The target is the PRC-barrel domain protein from Caldalkalibacillus.

Target sequence: MRRACDVIGSVVMNITSGENLGRVADLVFDREGRLQGLVLEKQSWFGKPPFLPVSHIRSIGEDLVTVAQPLPETPSTLHDKWFLFQQGQPSMLGTPVVTANGKQLGVLEDVYFDEQLGTIVGYELSDGFFSDMLEGRHMIRQPAKFLFGKDAFVVQMSPDDMSQQ

Starting minibinder sequence: GLSEAEFARRFDARSERVEEEVMAGAAEYLKDRKPPAEQEEIMARFRPNLRDALREKKKRLANKLFYN

Modelled complex:
Amino acid sequence: MRRACDVIGSVVMNITSGENLGRVADLVFDREGRLQGLVLEKQSWFGKPPFLPVSHIRSIGEDLVTVAQPLPETPSTLHDKWFLFQQGQPSMLGTPVVTANGKQLGVLEDVYFDEQLGTIVGYELSDGFFSDMLEGRHMIRQPAKFLFGKDAFVVQMSPDDMSQQ
Amino acid sequence: GLSEAEFARRFDARSERVEEEVMAGAAEYLKDRKPPAEQEEIMARFRPNLRDALREKKKRLANKLFYN
């Protein structure tokens, strides 16, 4: 389990060459919370930021991302239904989190994902309208489906899944 | 909370564990994939690059925590 914010800034290294391939600038998820890959920091002012597809990632550690091959060619565009965690328009970070019934649970501050399955398994929320009676951040742990829309992060929850830590 | 000196001590202790774990994982991956001489060359390149990456992370995090 990894925090998206902890992966940002991690170095990407090729384990078969020992070379540094750059640093993680952002994470890319689909609408259902599946990790699609990592955006790396540009090495020059020309060109596009490199993209590392999830299929080319050997491991996502606490401090290091490893690959066993050189970076693939960067695609001209990313999939239209993919969302950047922090640098998108809109980004996932800072988006209101609501239930299917429209109840606002808070604002997305971070996600926890399973680095082997590539799926979001938890959400860290900040104070918002839902937390008027509560202070600080709240984490919701669940293997729930997640839907990112234009104006809100929609979480599919049952009453039993509403527990907080 | 933490002083800069205590942050540095904790980060350095953590970095030593991370380096050991990462290097062991790299060695295990290479064990049956490369000749021993090539394994040694790759590991000799990997370790200083890993140390530099951890040092850079320490610097960035310290700046964020103590120097704004």

Every structure and binding outcome here comes from prediction, and none has been measured.

The first candidate changes one binder residue, Glu20→Pro: predicted binding improves over the starting design. Position 20 lies in the binder's first helix and makes no steady contact with the target as either residue, so the contacts do not explain the gain. Proline usually strains a helix, which makes this a poor basis for a general rule. Pro20 is carried forward.

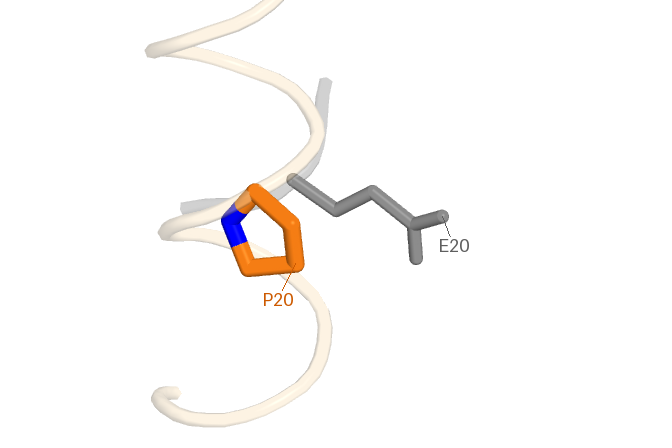
Glu20→Pro, with no target residue near enough to draw; close-ups show the old side chain in gray, the new one in orange and target residues in blue. Dashes in these pictures mark polar contacts in a single prediction; the discussion ignores those that don't recur across predictions.

In the presence of Arg45→His, Asn49→His and Lys57→Asn, predicted binding appears greatly diminished. All three positions lie in the second helix. Before mutation, Arg45, Asn49 and Lys57 hydrogen-bond to the target backbone at Ser17, Gly18 and Glu62, respectively, and Lys57 also forms a salt bridge with target Asp63. The candidate has no reliable bound structure. Backbone hydrogen bonds demand the right reach and angle, which the replacements may lack, but we cannot single out one mutation.

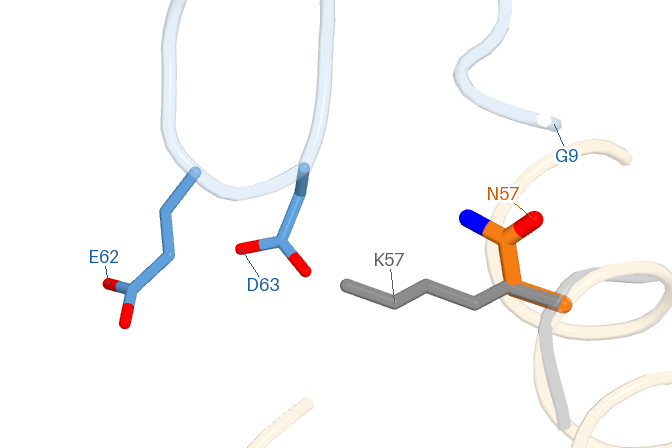
Lys57→Asn, overlaid on the earlier design's pose, with target Gly9, Glu62 and Asp63.

The variant with Arg14→Ser and Asn49→Ala is compared with the best design so far, and its predicted binding is judged far worse. Arg14, in the first helix, forms salt bridges with target Glu62 and Asp63, while Asn49 rests on target Met13 and bonds to the Gly18 backbone. Serine has no charge and alanine has no hydrogen-bonding side chain. Either loss could explain why the model cannot place this binder with confidence.

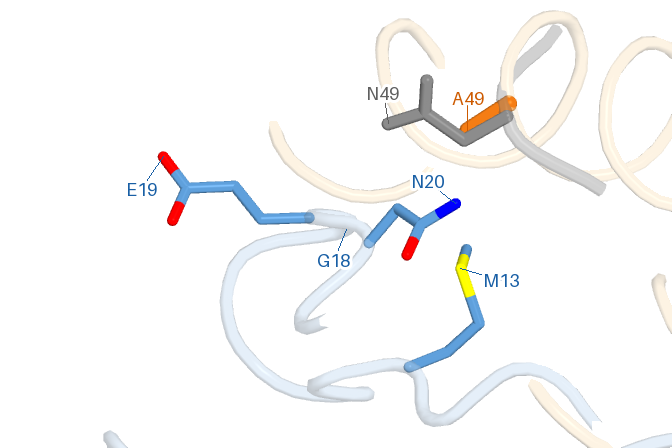
Asn49→Ala, overlaid on the earlier design's pose, with target Met13, Gly18, Glu19 and Asn20.

Next come Tyr29→Phe and Met43→Leu: predicted binding improves over the best design so far. Phe29, in the first helix, lies against the same target residues as the tyrosine did, namely Ile15, Thr16, Arg58 and Ala68. The hydroxyl therefore seems unnecessary for this packing. Position 43, in the second helix, has no steady target contact before or after. The contacts do not reveal which mutation helps, and both are kept.

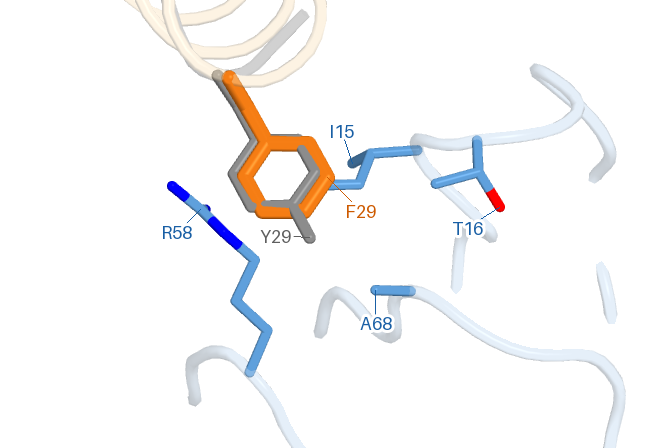
Tyr29→Phe beside target Ile15, Thr16, Arg58 and Ala68.

With Ile42→Gln, modelled binding appears much weaker. Ile42 sits in the second helix and packs against Thr16 and Ser17 in a target loop, whereas the glutamine candidate has no dependable docking arrangement. This single mutation gives a clear lesson. Although both target residues are polar, the binder seems to need a nonpolar side chain against them, perhaps because an amide is costly to bury without suitable partners.

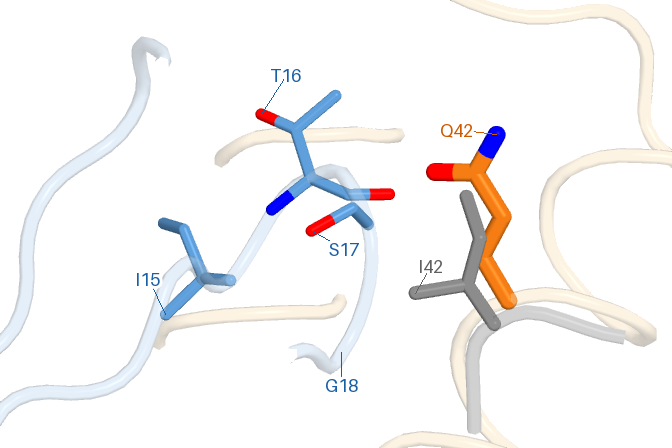
Ile42→Gln near target Ile15, Thr16, Ser17 and Gly18.

The candidate carrying Leu30→Gln and Leu50→Tyr is predicted to bind worse than the best design so far. Leu30, in the first helix, only grazes target Ile15 and Thr16, and Gln30 adds a hydrogen bond to the Ile15 backbone. Leu50, in the second helix, lightly touches target Met13 and Leu64, and Tyr50 packs against Leu64. Notice that closer contact need not be favorable. The cost of shedding water from the new polar groups may outweigh it.

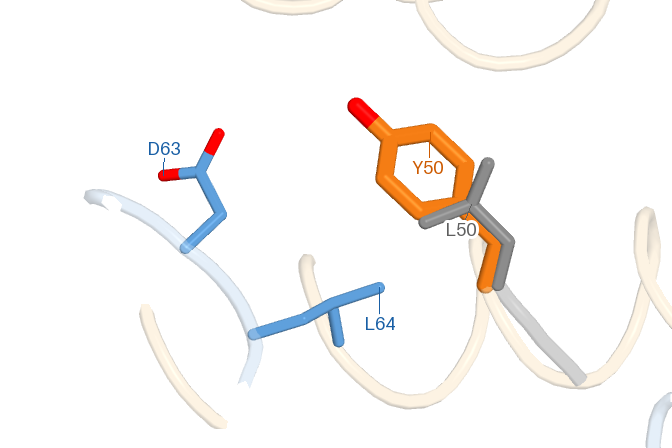
Leu50→Tyr beside target Asp63 and Leu64.

Now take Arg45→Tyr and Glu56→Lys: predicted binding deteriorates sharply, and no trustworthy complex emerges. Arg45 bonds to the backbone of target Ser17 and lies over Gly18, an arrangement that a rigid ring may be unable to copy. Glu56, also in the second helix, forms a salt bridge with target Arg23, so lysine would replace attraction with repulsion. Both explanations are plausible, and this candidate cannot separate them.

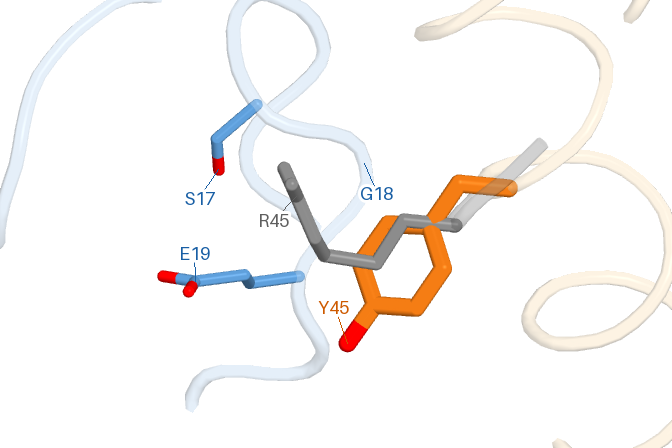
Arg45→Tyr near target Ser17, Gly18 and Glu19.

When Leu30→Ala, Phe46→Leu and Glu56→Arg are combined, predicted binding appears greatly diminished, with the binder's placement uncertain. Phe46, in the second helix, covers target Met13, Ile15 and Gly18, and leucine offers a smaller surface for that nonpolar patch. Alanine would give up the light contact of Leu30 with target Ile15 and Thr16. Arg56 again puts a positive charge where glutamate pairs with target Arg23. Any of these could contribute.

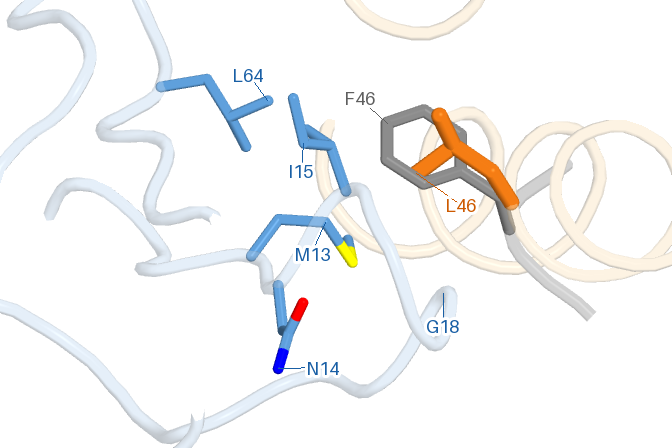
Phe46→Leu near target Met13, Asn14, Ile15, Gly18 and Leu64.

The variant with Arg45→Phe, Leu54→Tyr and Lys57→His is judged far worse in predicted binding, and its position on the target is unresolved. Phenylalanine cannot make the side-chain hydrogen bond from Arg45 to target Ser17. Leu54, in the second helix, packs against target Asp63, while Lys57 pairs with that aspartate and bonds to the Glu62 backbone. Rings at both positions might crowd this loop, and histidine is shorter than lysine and mostly uncharged.

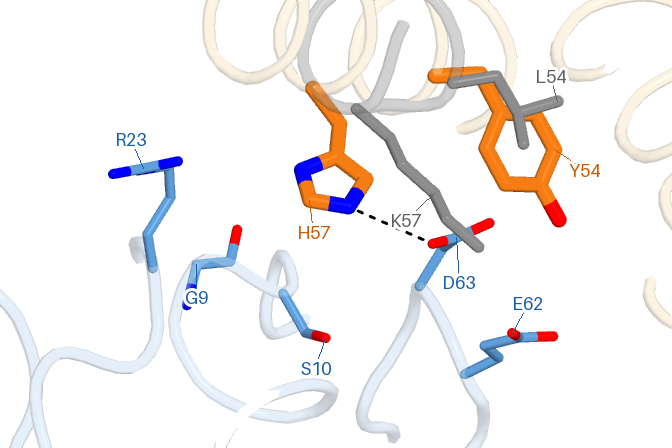
Lys57→His and Leu54→Tyr near target Gly9, Ser10, Arg23, Glu62 and Asp63.

Consider Ile42→Val, Leu54→His and Lys64→Phe: predicted binding holds steady. Val42 preserves the packing on target Thr16 and Ser17, consistent with a nonpolar preference there. His54 hydrogen-bonds to target Asp63, while the Lys57 salt bridge to it disappears. Phe64 loses the lysine's faint contact with target Cys5. Elsewhere, binder Leu30 and Lys34 settle against target Thr16, and Phe46 reaches target Leu64. Gains and losses may cancel, and the mutations are not kept.

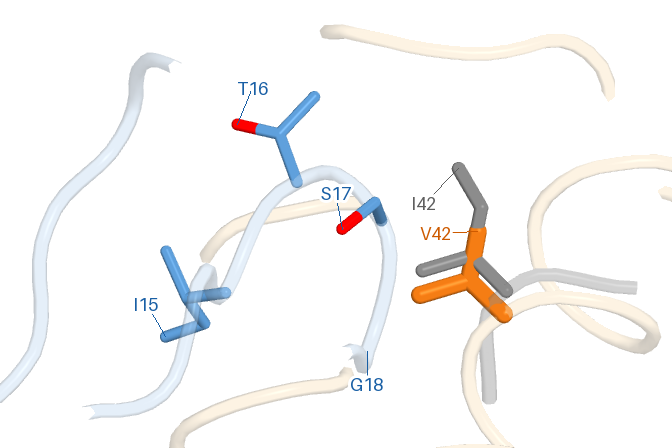
Ile42→Val near target Ile15, Thr16, Ser17 and Gly18.

In the presence of Val22→Tyr, Glu41→Lys and Pro48→Ala, predicted binding appears enhanced. Val22, in the first helix, packs only on target Leu64. Tyr22 packs on both Asp63 and Leu64 and hydrogen-bonds to the side chain and backbone of Asp63. A ring tipped with a hydroxyl suits such adjoining nonpolar and acidic residues.

Binder positions 41 and 48 make no steady target contact before or after, although removing a proline may stabilize the second helix. Binder Leu30, Arg45 and Leu50 gain packing on target Thr16, Glu19 and Leu64, respectively, while Phe46 loses target Ile15. Tyr22 is the most visible explanation, but its effect is not isolated. All three mutations are carried forward.

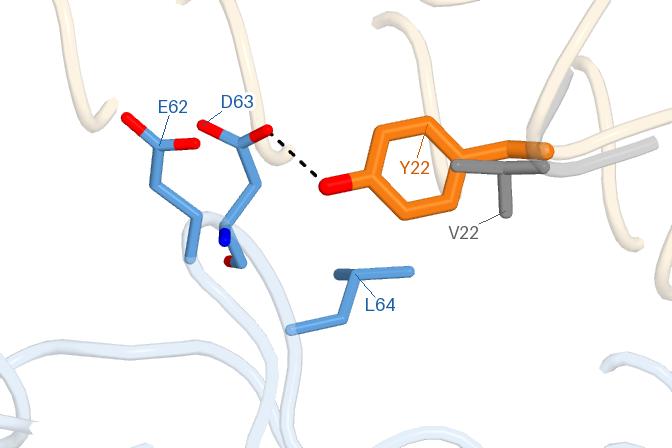
Val22→Tyr beside target Glu62, Asp63 and Leu64.

The Arg60→Lys candidate is predicted to bind about as well as the best design so far. Arg60, in the second helix, rests on target Gly9 and hydrogen-bonds to its backbone, whereas lysine just brushes target Ile8 and Gly9. That hydrogen bond seems to add little, perhaps because water competes for it. Arg60 stays.

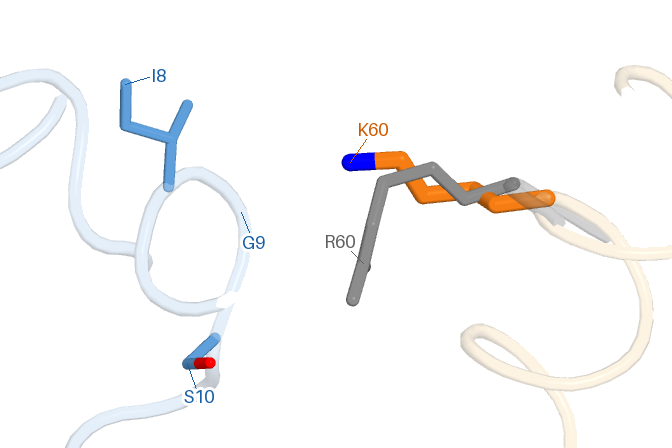
Arg60→Lys near target Ile8, Gly9 and Ser10.

Next is Ile42→Leu: predicted binding is essentially unchanged. Leucine keeps the contact with target Ser17 but gives up Thr16. Binder Phe46 regains target Ile15, and Arg45 loses its packing on target Glu19. Read alongside valine and glutamine, this suggests that nonpolar character matters more at position 42 than exact shape. Ile42 is retained.

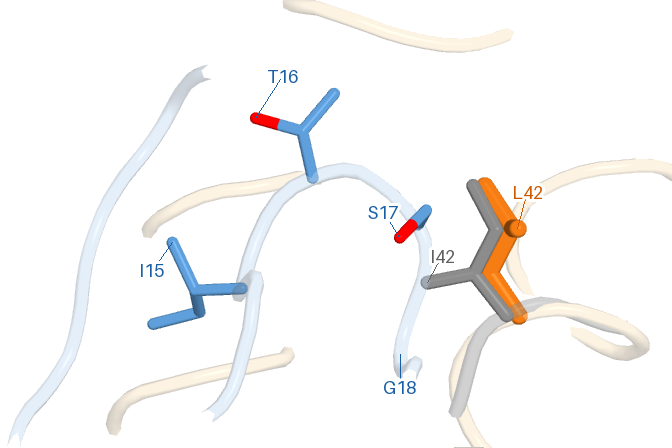
Ile42→Leu near target Ile15, Thr16, Ser17 and Gly18.

With Phe29→Ser and Phe46→Arg, modelled binding appears drastically reduced, and no convincing bound arrangement remains. Phe29 spans target Ile15, Thr16, Arg58 and Ala68, a surface that serine is too small to cover. Phe46 lies on target Met13 and Gly18, where arginine would bring a charge onto a nonpolar patch. Aromatic packing probably matters here, though the share belonging to each ring is unknown.

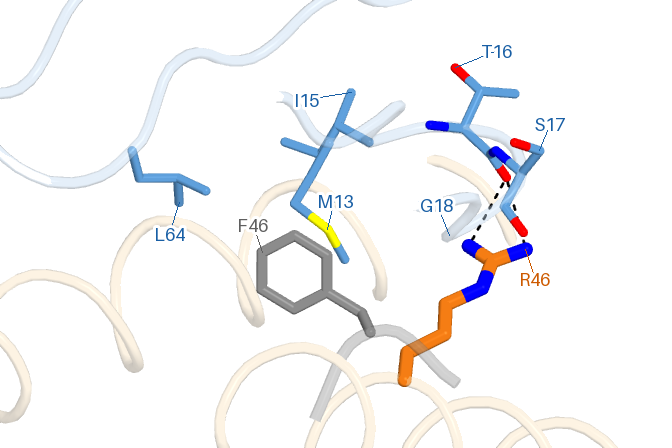
Phe46→Arg near target Met13, Ile15, Thr16, Ser17, Gly18 and Leu64.

The variant with Arg45→His and Leu54→Lys is judged worse in predicted binding. His45 still packs on target Gly18 but loses the Ser17 hydrogen bond and the Glu19 contact. Lys54 forms a salt bridge with target Asp63, yet binder Arg14 and Lys57 lose theirs, and Lys57 also releases the target Glu62 backbone. The added lysine may be competing for an aspartate that already has partners. New packing of binder Phe46 on target Ile15 and Glu56 on target Arg23, plus a salt bridge from Arg60 to target Glu41, evidently does not compensate.

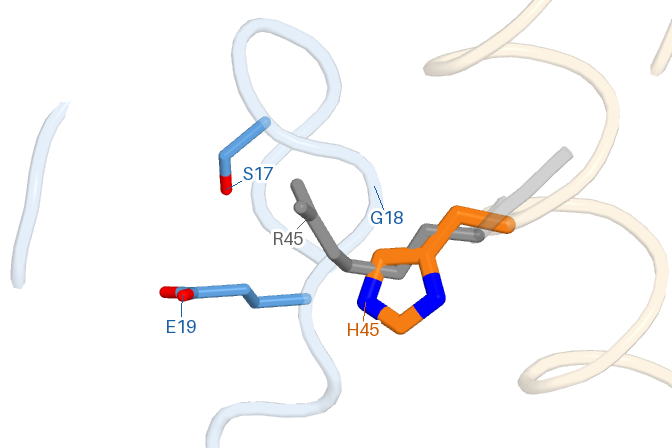
Arg45→His near target Ser17, Gly18 and Glu19.

Now consider Lys34→Leu: predicted binding holds steady. This position is in the loop between the binder's helices, and both side chains make only glancing contact with target Thr16. Binder Leu30 loses its packing on that threonine without evident cost. A nonpolar side chain seems to gain little where so little is buried, and Lys34 stays.

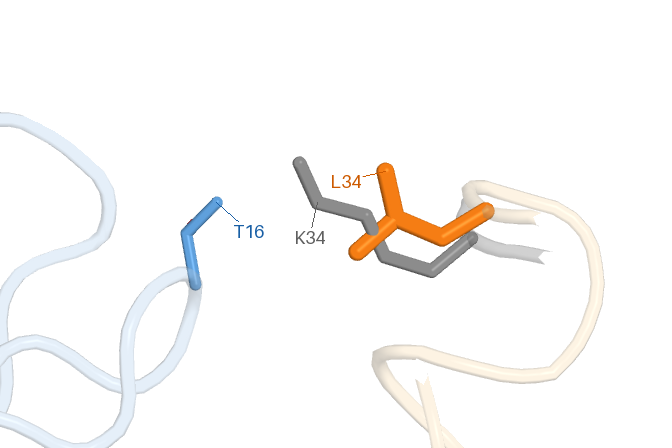
Lys34→Leu beside target Thr16.

In the presence of Tyr22→His, predicted binding appears unaffected. Histidine still packs against target Asp63 and hydrogen-bonds to it, but loses the bond to its backbone and the contact with target Leu64. A polar ring that engages the aspartate may therefore be enough. Tyr22 remains in the best design so far.

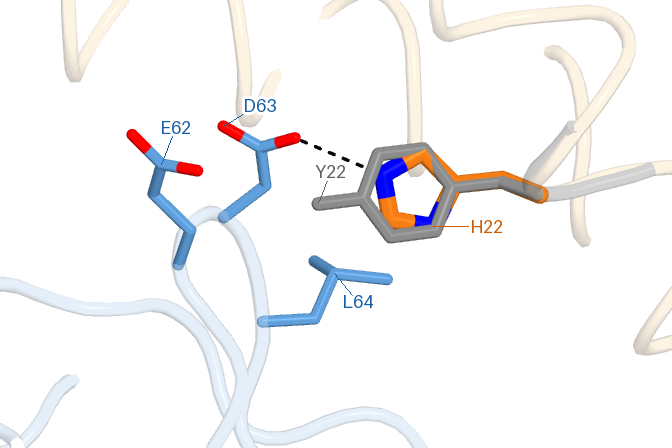
Tyr22→His beside target Glu62, Asp63 and Leu64.

The candidate with Val18→Ala and Phe29→Tyr is judged equivalent in predicted binding. Val18, in the first helix, scarcely reaches target Asp63, and alanine makes no steady contact. Tyr29 keeps target Ile15 and Thr16 but loses Arg58 and Ala68, while binder Phe46 regains target Ile15. Either ring seems acceptable at position 29, which cautions against crediting the earlier gain to phenylalanine alone. Neither mutation is kept.

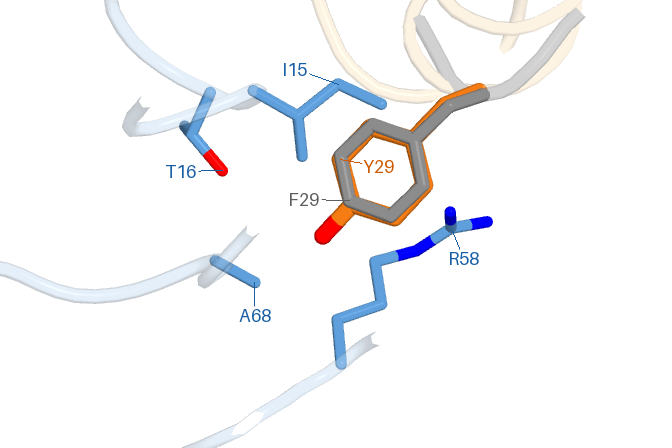
Phe29→Tyr beside target Ile15, Thr16, Arg58 and Ala68.

Take Leu30→Val: predicted binding stays about level with the best design so far. Leucine packs against target Thr16, whereas the shorter valine only skims target Ile15. This contact appears to be a minor one, and Leu30 stays.

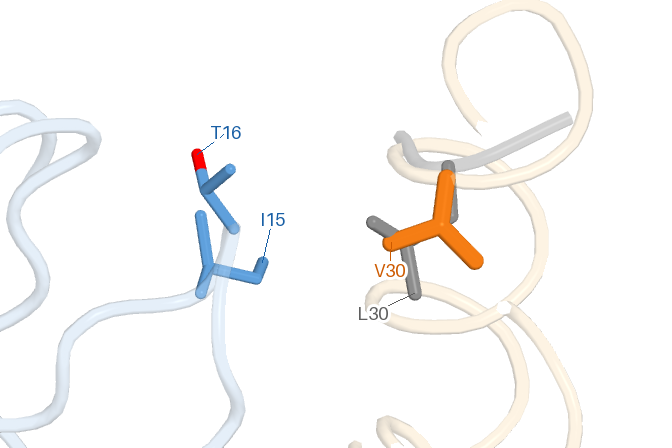
Leu30→Val near target Ile15 and Thr16.

The best design overall carries Glu20→Pro, Val22→Tyr, Tyr29→Phe, Glu41→Lys, Met43→Leu and Pro48→Ala. It is predicted to bind far better than the starting design, and its interface is modelled with confidence.

Final sequence: GLSEAEFARRFDARSERVEPEYMAGAAEFLKDRKPPAEQEKILARFRANLRDALREKKKRLANKLFYN

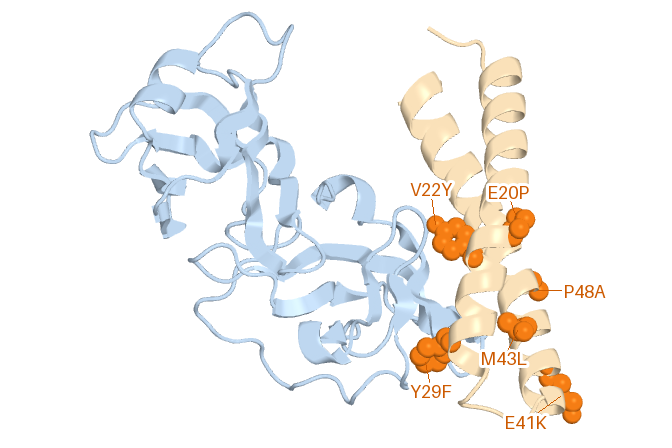
The final complex, with the target in pale blue, the binder in pale orange and side chains that differ from the start as orange spheres.

The predictions favor a binder that holds two regions of this target. Along target Met13 to Gly18, they favor aromatic rings at binder positions 29 and 46 and a nonpolar side chain at 42, where isoleucine, leucine and valine all appear acceptable. Arg45 and Asn49 supply hydrogen bonds to the target backbone there. At the loop formed by target Glu62, Asp63 and Leu64, they favor positive charges at binder positions 14 and 57, a hydrogen-bonding ring such as tyrosine or histidine at 22, and leucines at 50 and 54. Binder positions 18, 30, 34 and 60 tolerate some change.

The clearest thing to avoid is glutamine at binder position 42. With less certainty, because these mutations come in groups, the predictions also disfavor removing the rings at 29 and 46, replacing Arg14, Arg45, Asn49 or Lys57, placing a positive charge at 56 near target Arg23, and crowding target Asp63 with another lysine at 54.